The binder covered one face of a β-sheet in the prohead protease, together with the loops along its edge. The starting design was a 94-residue minibinder.

Target sequence: MNFKAKLRKDLLDDRILKFISKEKVYWLQSPSPSDLWIVYQIYNEKESFYVDNSNNARVYYIQVDIYTKDDYTDLEEIIRTVLKEKGYNLGTCADLYEKETGLYHKAMRFVYTDIL

Starting binder sequence: GFDLENVAFDGAIFVVRMTFTFLETGERRTGALLVGRPENPDDIREALEDVQNLLTEVANENDEDLTANLELIRIDDAGKQTVVATDTLDIEVQ

Structure prediction before any mutation:
């Protein structure tokens, strides 16, 4: 299974789907605004290199965004918990608010290392 | 590119917000890339390379050229958002 497909599958965990329907989980691009959606992306991919080896690991740099007109605290926590359990390491997060649309936006970075 | 001459690298969080328009259809969409806590202008320039690669993927998936307006947003410790730079990118299908 390629990593893009794995990432989508991991985000569609039953615990996350208690908060959001799978049709509201989007690759790369935000749709027209609604009450709640998630965007995921892989913004970089690097190989871990050893001097005498071709490749030993592949490192994926991921961003998961929650957009909502409501409180995202519970959804954020379950995403963090599920992805940590599945081997993703949380990096920097940011909280944004767009007053004109009333949208809260949580951006979360993750790193996933795939041992080759 | 962004004019970063007067941007403070003091541990604040930065985000690149993008609004892009497909040139044939006129359709508009948005995206955002979290930069993190850049320490110098090169960290932001690296994020811009990621933005360009992502937007090229968008153009290729839609088989349509696009123009993107980019905003570099600085978020201070109090959560105040400030647009500190802007740019425009023209992206062609590869």
């Amino acid at each position: 299974m390629n990593f893009k497909a794995k990432l989508r599958k991991d985000l569609l965990d039953d615990r996350i789907l208690k908060f959001i329907s799978k049709e509201k989980v989007y690759w790369l691009q935000s749709p027209s605004p609604s009450d709640l959606w998630i965007v995921y992306q892989i913004y970089n991919e690097k190989e871990s290199f050893y001097v005498d080896n071709s490749n030993n690991a592949r490192v994926y740099y991921i961003q998961v965004d929650i957009y909502t007109k409501d409180d995202y605290t519970d959804l954020e926590e379950i995403i963090r918990t599920v992805l940590k359990e599945k081997g993703y390491n949380l990096g920097t997060c940011a909280d944004l608010y767009e007053k004109e649309t009333g949208l809260y936006h949580k951006a979360m970075r993750f790193v996933y290392t795939d041992i080759l | 590119g962004f004019d970063l001459e007067n941007v403070a690298f003091d541990g604040a969080i930065f985000v690149v917000r993008m609004t892009f328009t497909f040139l044939e259809t006129g359709e508009r969409r948005t995206g955002a890339l979290l930069v993190g806590r850049p320490e110098n202008p090169d960290d932001i320039r690296e994020a811009l390379e990621d933005v360009q690669n992502l937007l090229t993927e968008v153009a290729n998936e839609n088989d349509e050229d696009l123009t993107a307006n980019l905003e570099l947003i600085r978020i201070d410790d109090a959560g105040k958002q400030t647009v500190v730079a802007t740019d425009t990118l023209d992206i062609e299908v590869q």

All structures here were modeled, and every statement about binding is a prediction drawn from them, not a measurement.

Initially, the binder's second strand made backbone hydrogen bonds to target Ser30, Gln41, Gln63 and Arg109. Its helix lay against target Leu28, Gln29 and Tyr43, while other strands reached target Thr92 and Leu96.

## Variant 1: L33Q+E61S

L33Q+E61S had lower predicted affinity than the starting design. On the second strand, binder Gln33 kept leucine's contact with target Tyr43 and added a hydrogen bond to Gln41. On the helix, Ser61 lost the glutamate's salt bridge to target Lys4 and hydrogen bond to Trp27. Nearby contacts also shifted, and the losses may have outweighed the gains, but neither replacement was tested alone.

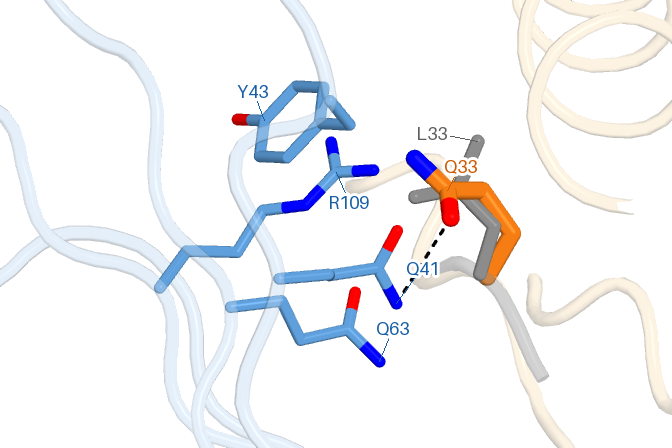
L33Q is shown with the old side chain gray, the new one orange, and target Gln41, Tyr43, Gln63 and Arg109 blue. The close-ups each come from a single predicted structure, whose polar contacts are dashed; some don't hold up in repeat predictions, and the text doesn't count them.

## Variant 2: G36D+E57S

With G36D+E57S, predicted affinity fell. Binder Asp36, on the second strand, hydrogen-bonded to target Thr92, which glycine had only grazed, but neighboring Val35 lost its backbone bond to target Arg109. On the helix, Ser57 gave up most of the glutamate's contact with target Leu28. Either replacement could have been responsible.

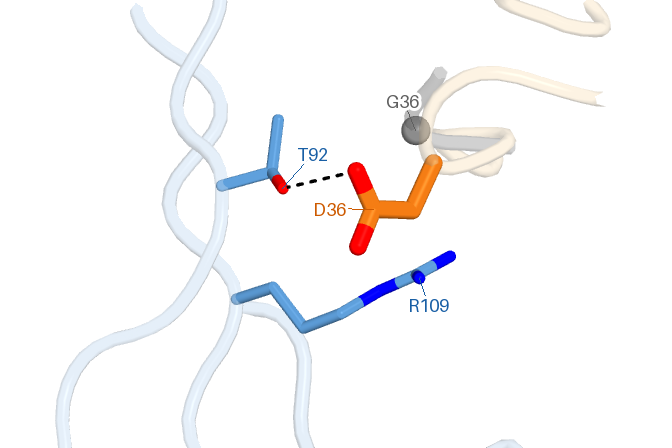
G36D is shown beside target Thr92 and Arg109.

## Variant 3: N62H+I75V

N62H+I75V left predicted affinity about the same and was not kept. Binder His62, on the helix, gained a hydrogen bond to target Gln29, while the shorter Val75, on the third strand, largely lost isoleucine's contact with target Leu96. The effects may have canceled, or both may have been small.

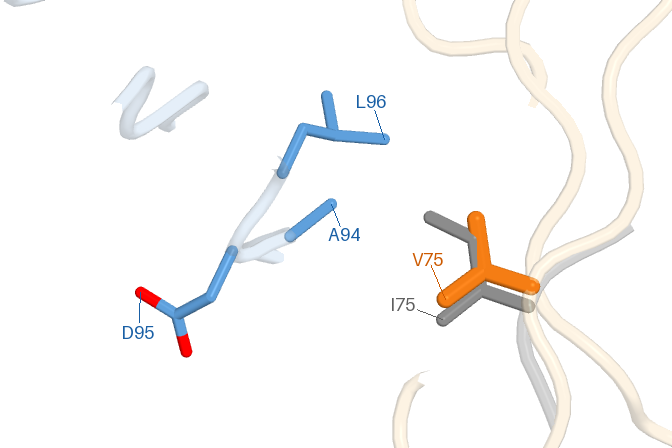
I75V is shown with target Ala94, Asp95 and Leu96.

## Variant 4: V58Q

V58Q lowered predicted affinity. Like valine, glutamine at this helix position rested against target Leu28 and Gln29, but the backbone hydrogen bond between binder Thr30 and target Ser30 disappeared. A longer, polar side chain may have fitted less comfortably against this target loop.

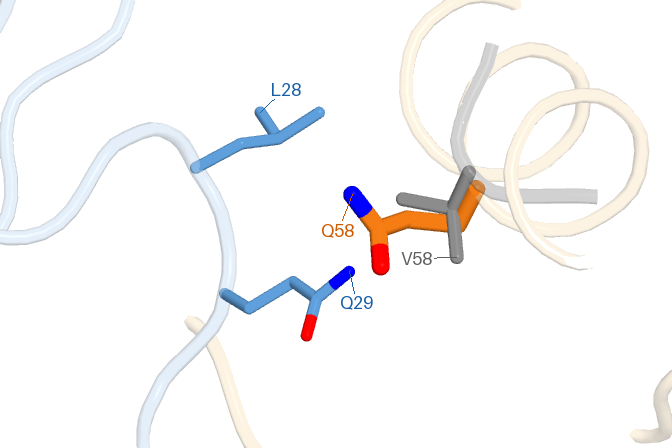
V58Q appears beside target Leu28 and Gln29.

## Variant 5: L34K+E61S

Predicted affinity was far lower for L34K+E61S. Binder Leu34, on the second strand, had nestled among target Thr92, Cys93, Ala94, Ala107 and Arg109. The variant could not be placed reliably, so its contacts were unknown. Burying a positive charge beside an arginine was plausibly costly, although E61S may have contributed.

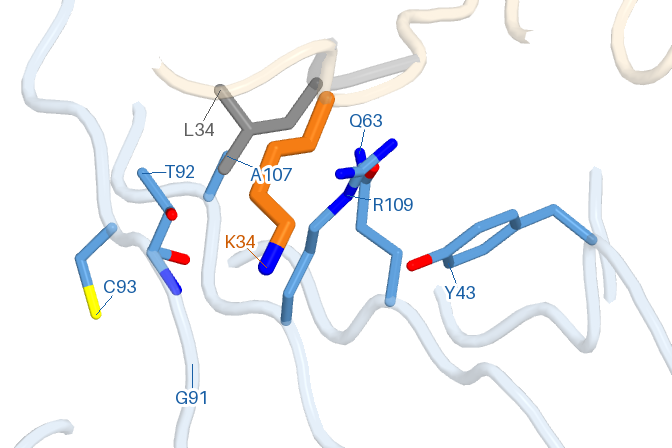
L34K is overlaid on the earlier design's pose, with target Tyr43, Gln63, Gly91, Thr92, Cys93, Ala107 and Arg109.

## Variant 6: N40S+D50L

N40S+D50L raised predicted affinity and replaced the starting design as the running best. Binder position 40, in a loop, made no lasting contact before or after. On the helix, Leu50 settled against target Tyr43 and Asn44, which aspartate had scarcely reached. Leucine suits an aromatic neighbor, making D50L the likelier source of the gain.

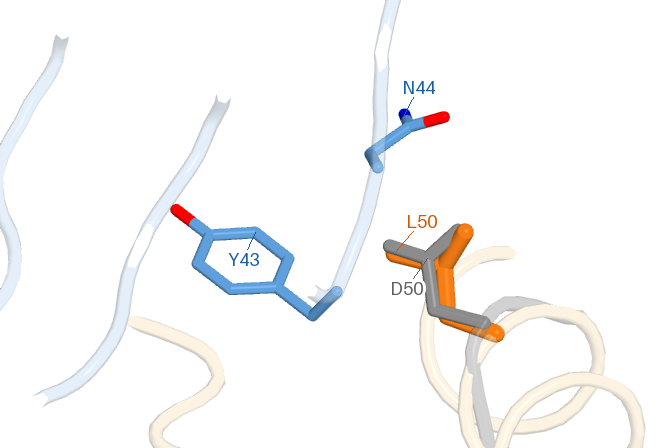
D50L is shown with target Tyr43 and Asn44.

## Variant 7: A32Q

A32Q sharply lowered predicted affinity relative to the new running best. Binder Ala32 had hydrogen-bonded through its backbone to target Gln41 and Gln63, and with glutamine no dependable binding arrangement emerged. The second strand probably lay too close to the target here to accommodate the larger side chain.

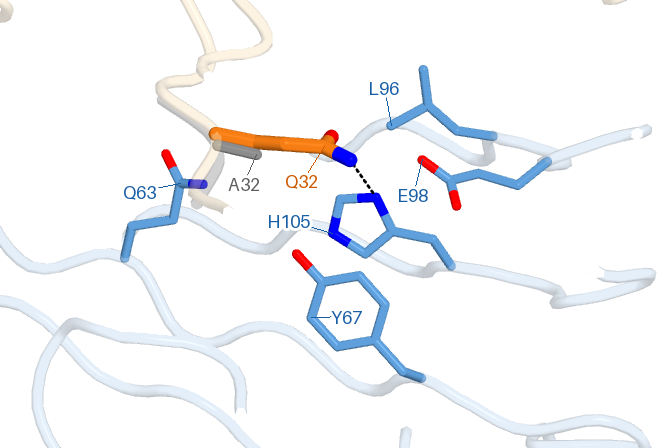
A32Q appears with target Gln63, Tyr67, Leu96, Glu98 and His105.

## Variant 8: N62F

N62F gave higher predicted affinity and joined N40S+D50L in the running best. On the binder helix, asparagine had only brushed target Gln29, whereas phenylalanine lay against it. The ring's broad surface apparently outweighed the loss of the hydrogen bond from binder Glu61 to target Trp27.

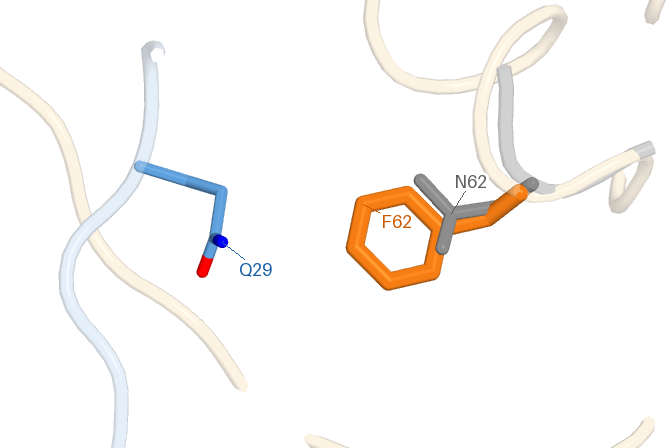
N62F is shown beside target Gln29.

## Variant 9: G36Y

After G36Y, predicted affinity was far lower. Binder Gly36 had sat just within reach of target Thr92 and Arg109, and the tyrosine variant gave no trustworthy complex. Together with the earlier aspartate variant, this suggested a need for glycine's small size or backbone flexibility.

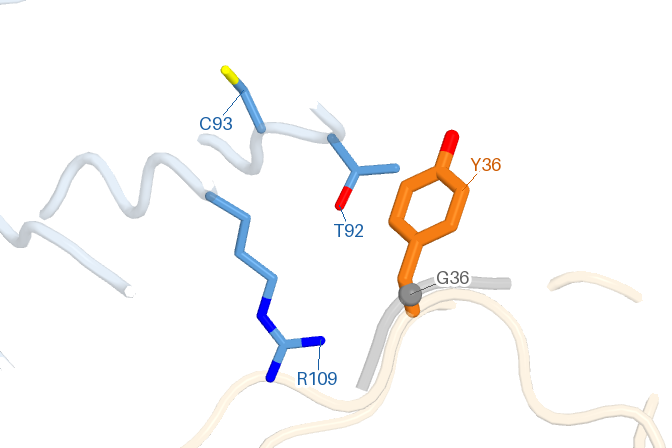
G36Y appears with target Thr92, Cys93 and Arg109.

## Variant 10: S40N

The reversion S40N left predicted affinity essentially unchanged, so Ser40 stayed. Neither residue in this binder loop engaged the target consistently. Undoing half of N40S+D50L at no clear cost pointed to D50L as the useful half.

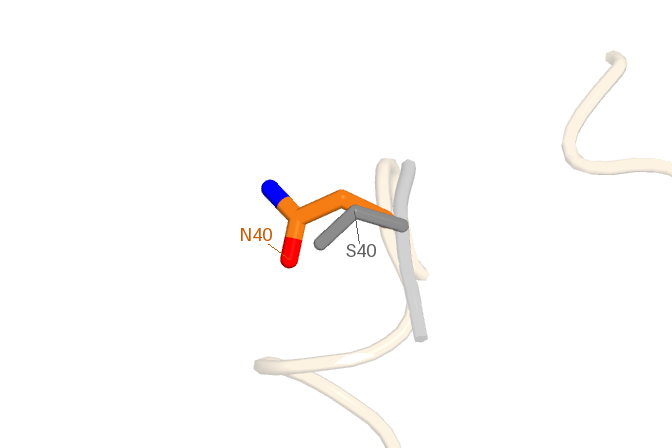
S40N is shown with no target residue near enough to draw.

## Variant 11: R28P

R28P brought a large drop in predicted affinity. Binder Arg28 had made no stable target contact, proline grazed target Pro31, and hydrogen bonds were even gained elsewhere, so the contacts did not explain the result. Proline lacks a backbone amide hydrogen and may have disturbed the binder's second strand.

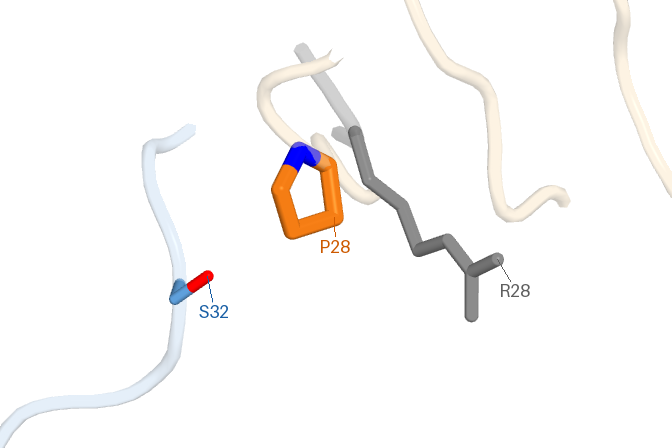
R28P is shown near target Ser32.

## Variant 12: L34A+L50P

For L34A+L50P, predicted affinity fell steeply. No reliable placement was found. Alanine removed most of the binder side chain that had reached target Cys93 and Ala107, while proline removed the leucine facing target Tyr43 and risked kinking the helix. Their separate costs could not be told apart.

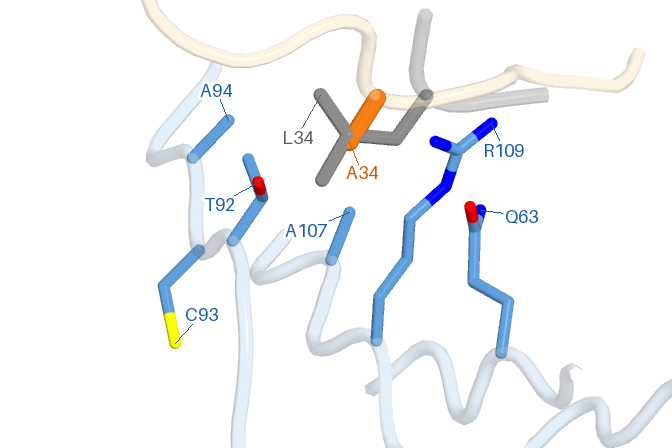
L34A appears with target Gln63, Thr92, Cys93, Ala94, Ala107 and Arg109.

## Variant 13: L50N

L50N made predicted affinity much lower. Like the original aspartate, binder Asn50 hardly met target Tyr43 and Asn44. Asparagine is uncharged, so leucine's advantage probably came from nonpolar packing and not simply from removing a negative charge.

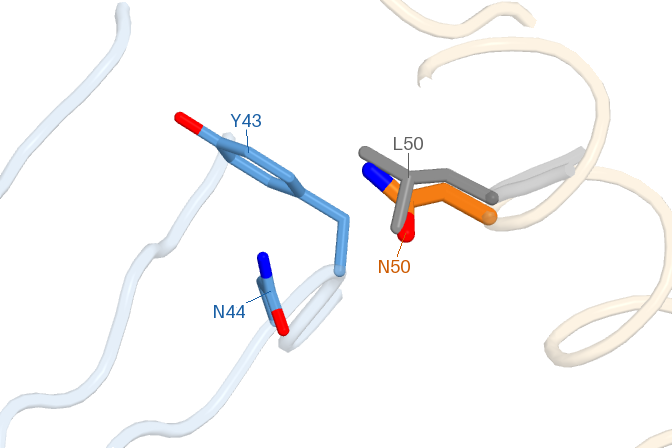
L50N is shown beside target Tyr43 and Asn44.

## Variant 14: E57D

Predicted affinity declined with E57D. In the running best, Glu57 on the binder helix leaned on target Trp27 and Leu28, whereas aspartate only skimmed Leu28. The charge was unchanged, so reach seemed to matter, consistent with the earlier variant carrying a short serine here.

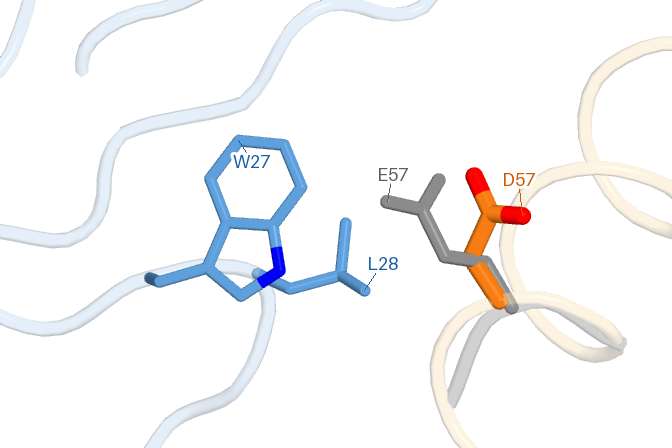
E57D appears beside target Trp27 and Leu28.

## Variant 15: R17I+L34F

R17I+L34F had far lower predicted affinity, and its position on the target was uncertain. Binder Arg17, on the first strand, had made only glancing contact with target Glu98, whereas Leu34 had been closely surrounded. Phenylalanine may have overfilled that site, though a cost from R17I could not be excluded.

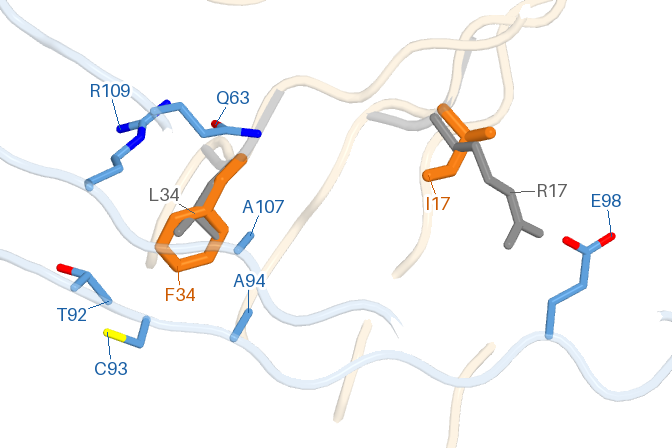
R17I+L34F is shown with target Gln63, Thr92, Cys93, Ala94, Glu98, Ala107 and Arg109.

## Variant 16: G31K

With G31K, predicted affinity rose, and the replacement was kept. Binder Gly31, on the second strand, had made no persistent contact, while lysine hydrogen-bonded to target Gln41 and the backbone of Leu28. Its neighbors rearranged: binder Thr30 exchanged its bond to target Ser30 for bonds to Gln29 and Glu98, and binder Ala32 lost its bond to target Gln41. Lysine's length probably let it reach polar groups that glycine could not.

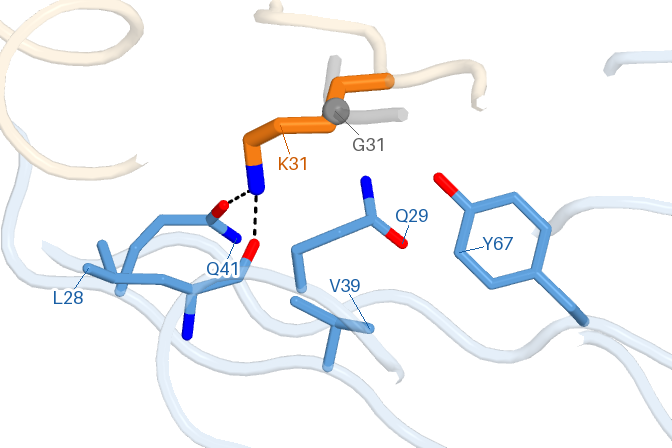
G31K appears with target Leu28, Gln29, Val39, Gln41 and Tyr67.

## The resulting design

The best design overall carried G31K+N40S+D50L+N62F. Its predicted affinity was far higher than that of the starting design, and its interface was modeled with confidence.

Final binder sequence: GFDLENVAFDGAIFVVRMTFTFLETGERRTKALLVGRPESPDDIREALELVQNLLTEVANEFDEDLTANLELIRIDDAGKQTVVATDTLDIEVQ

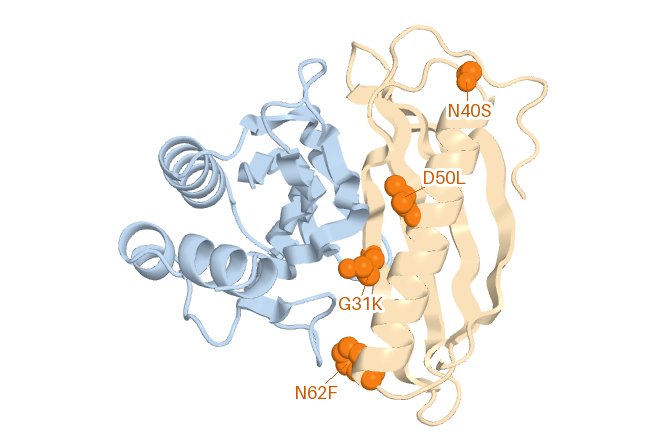
The whole final complex is shown with the target pale blue, the binder pale orange, and side chains that differ from the start as orange spheres.

## What this target wants from a binder

The predictions favored a closely fitted second strand whose backbone bonded to target Gln63 and Arg109. Along it, they favored lysine at binder position 31, small residues at 32 and 36, and leucine at 34, although Leu34 was only ever replaced alongside another residue. On the binder helix, they favored nonpolar Leu50 against target Tyr43, aromatic Phe62 against target Gln29 and Pro31, valine over glutamine at 58, and a glutamate at 57 long enough to reach target Leu28. Binder loop position 40 accepted serine or asparagine.

The predictions argued against bulk at binder positions 32 and 36, proline at 28, short polar residues at 50 and shortening at 57. An added hydrogen bond did not by itself ensure higher predicted affinity, particularly when existing packing was lost alongside it.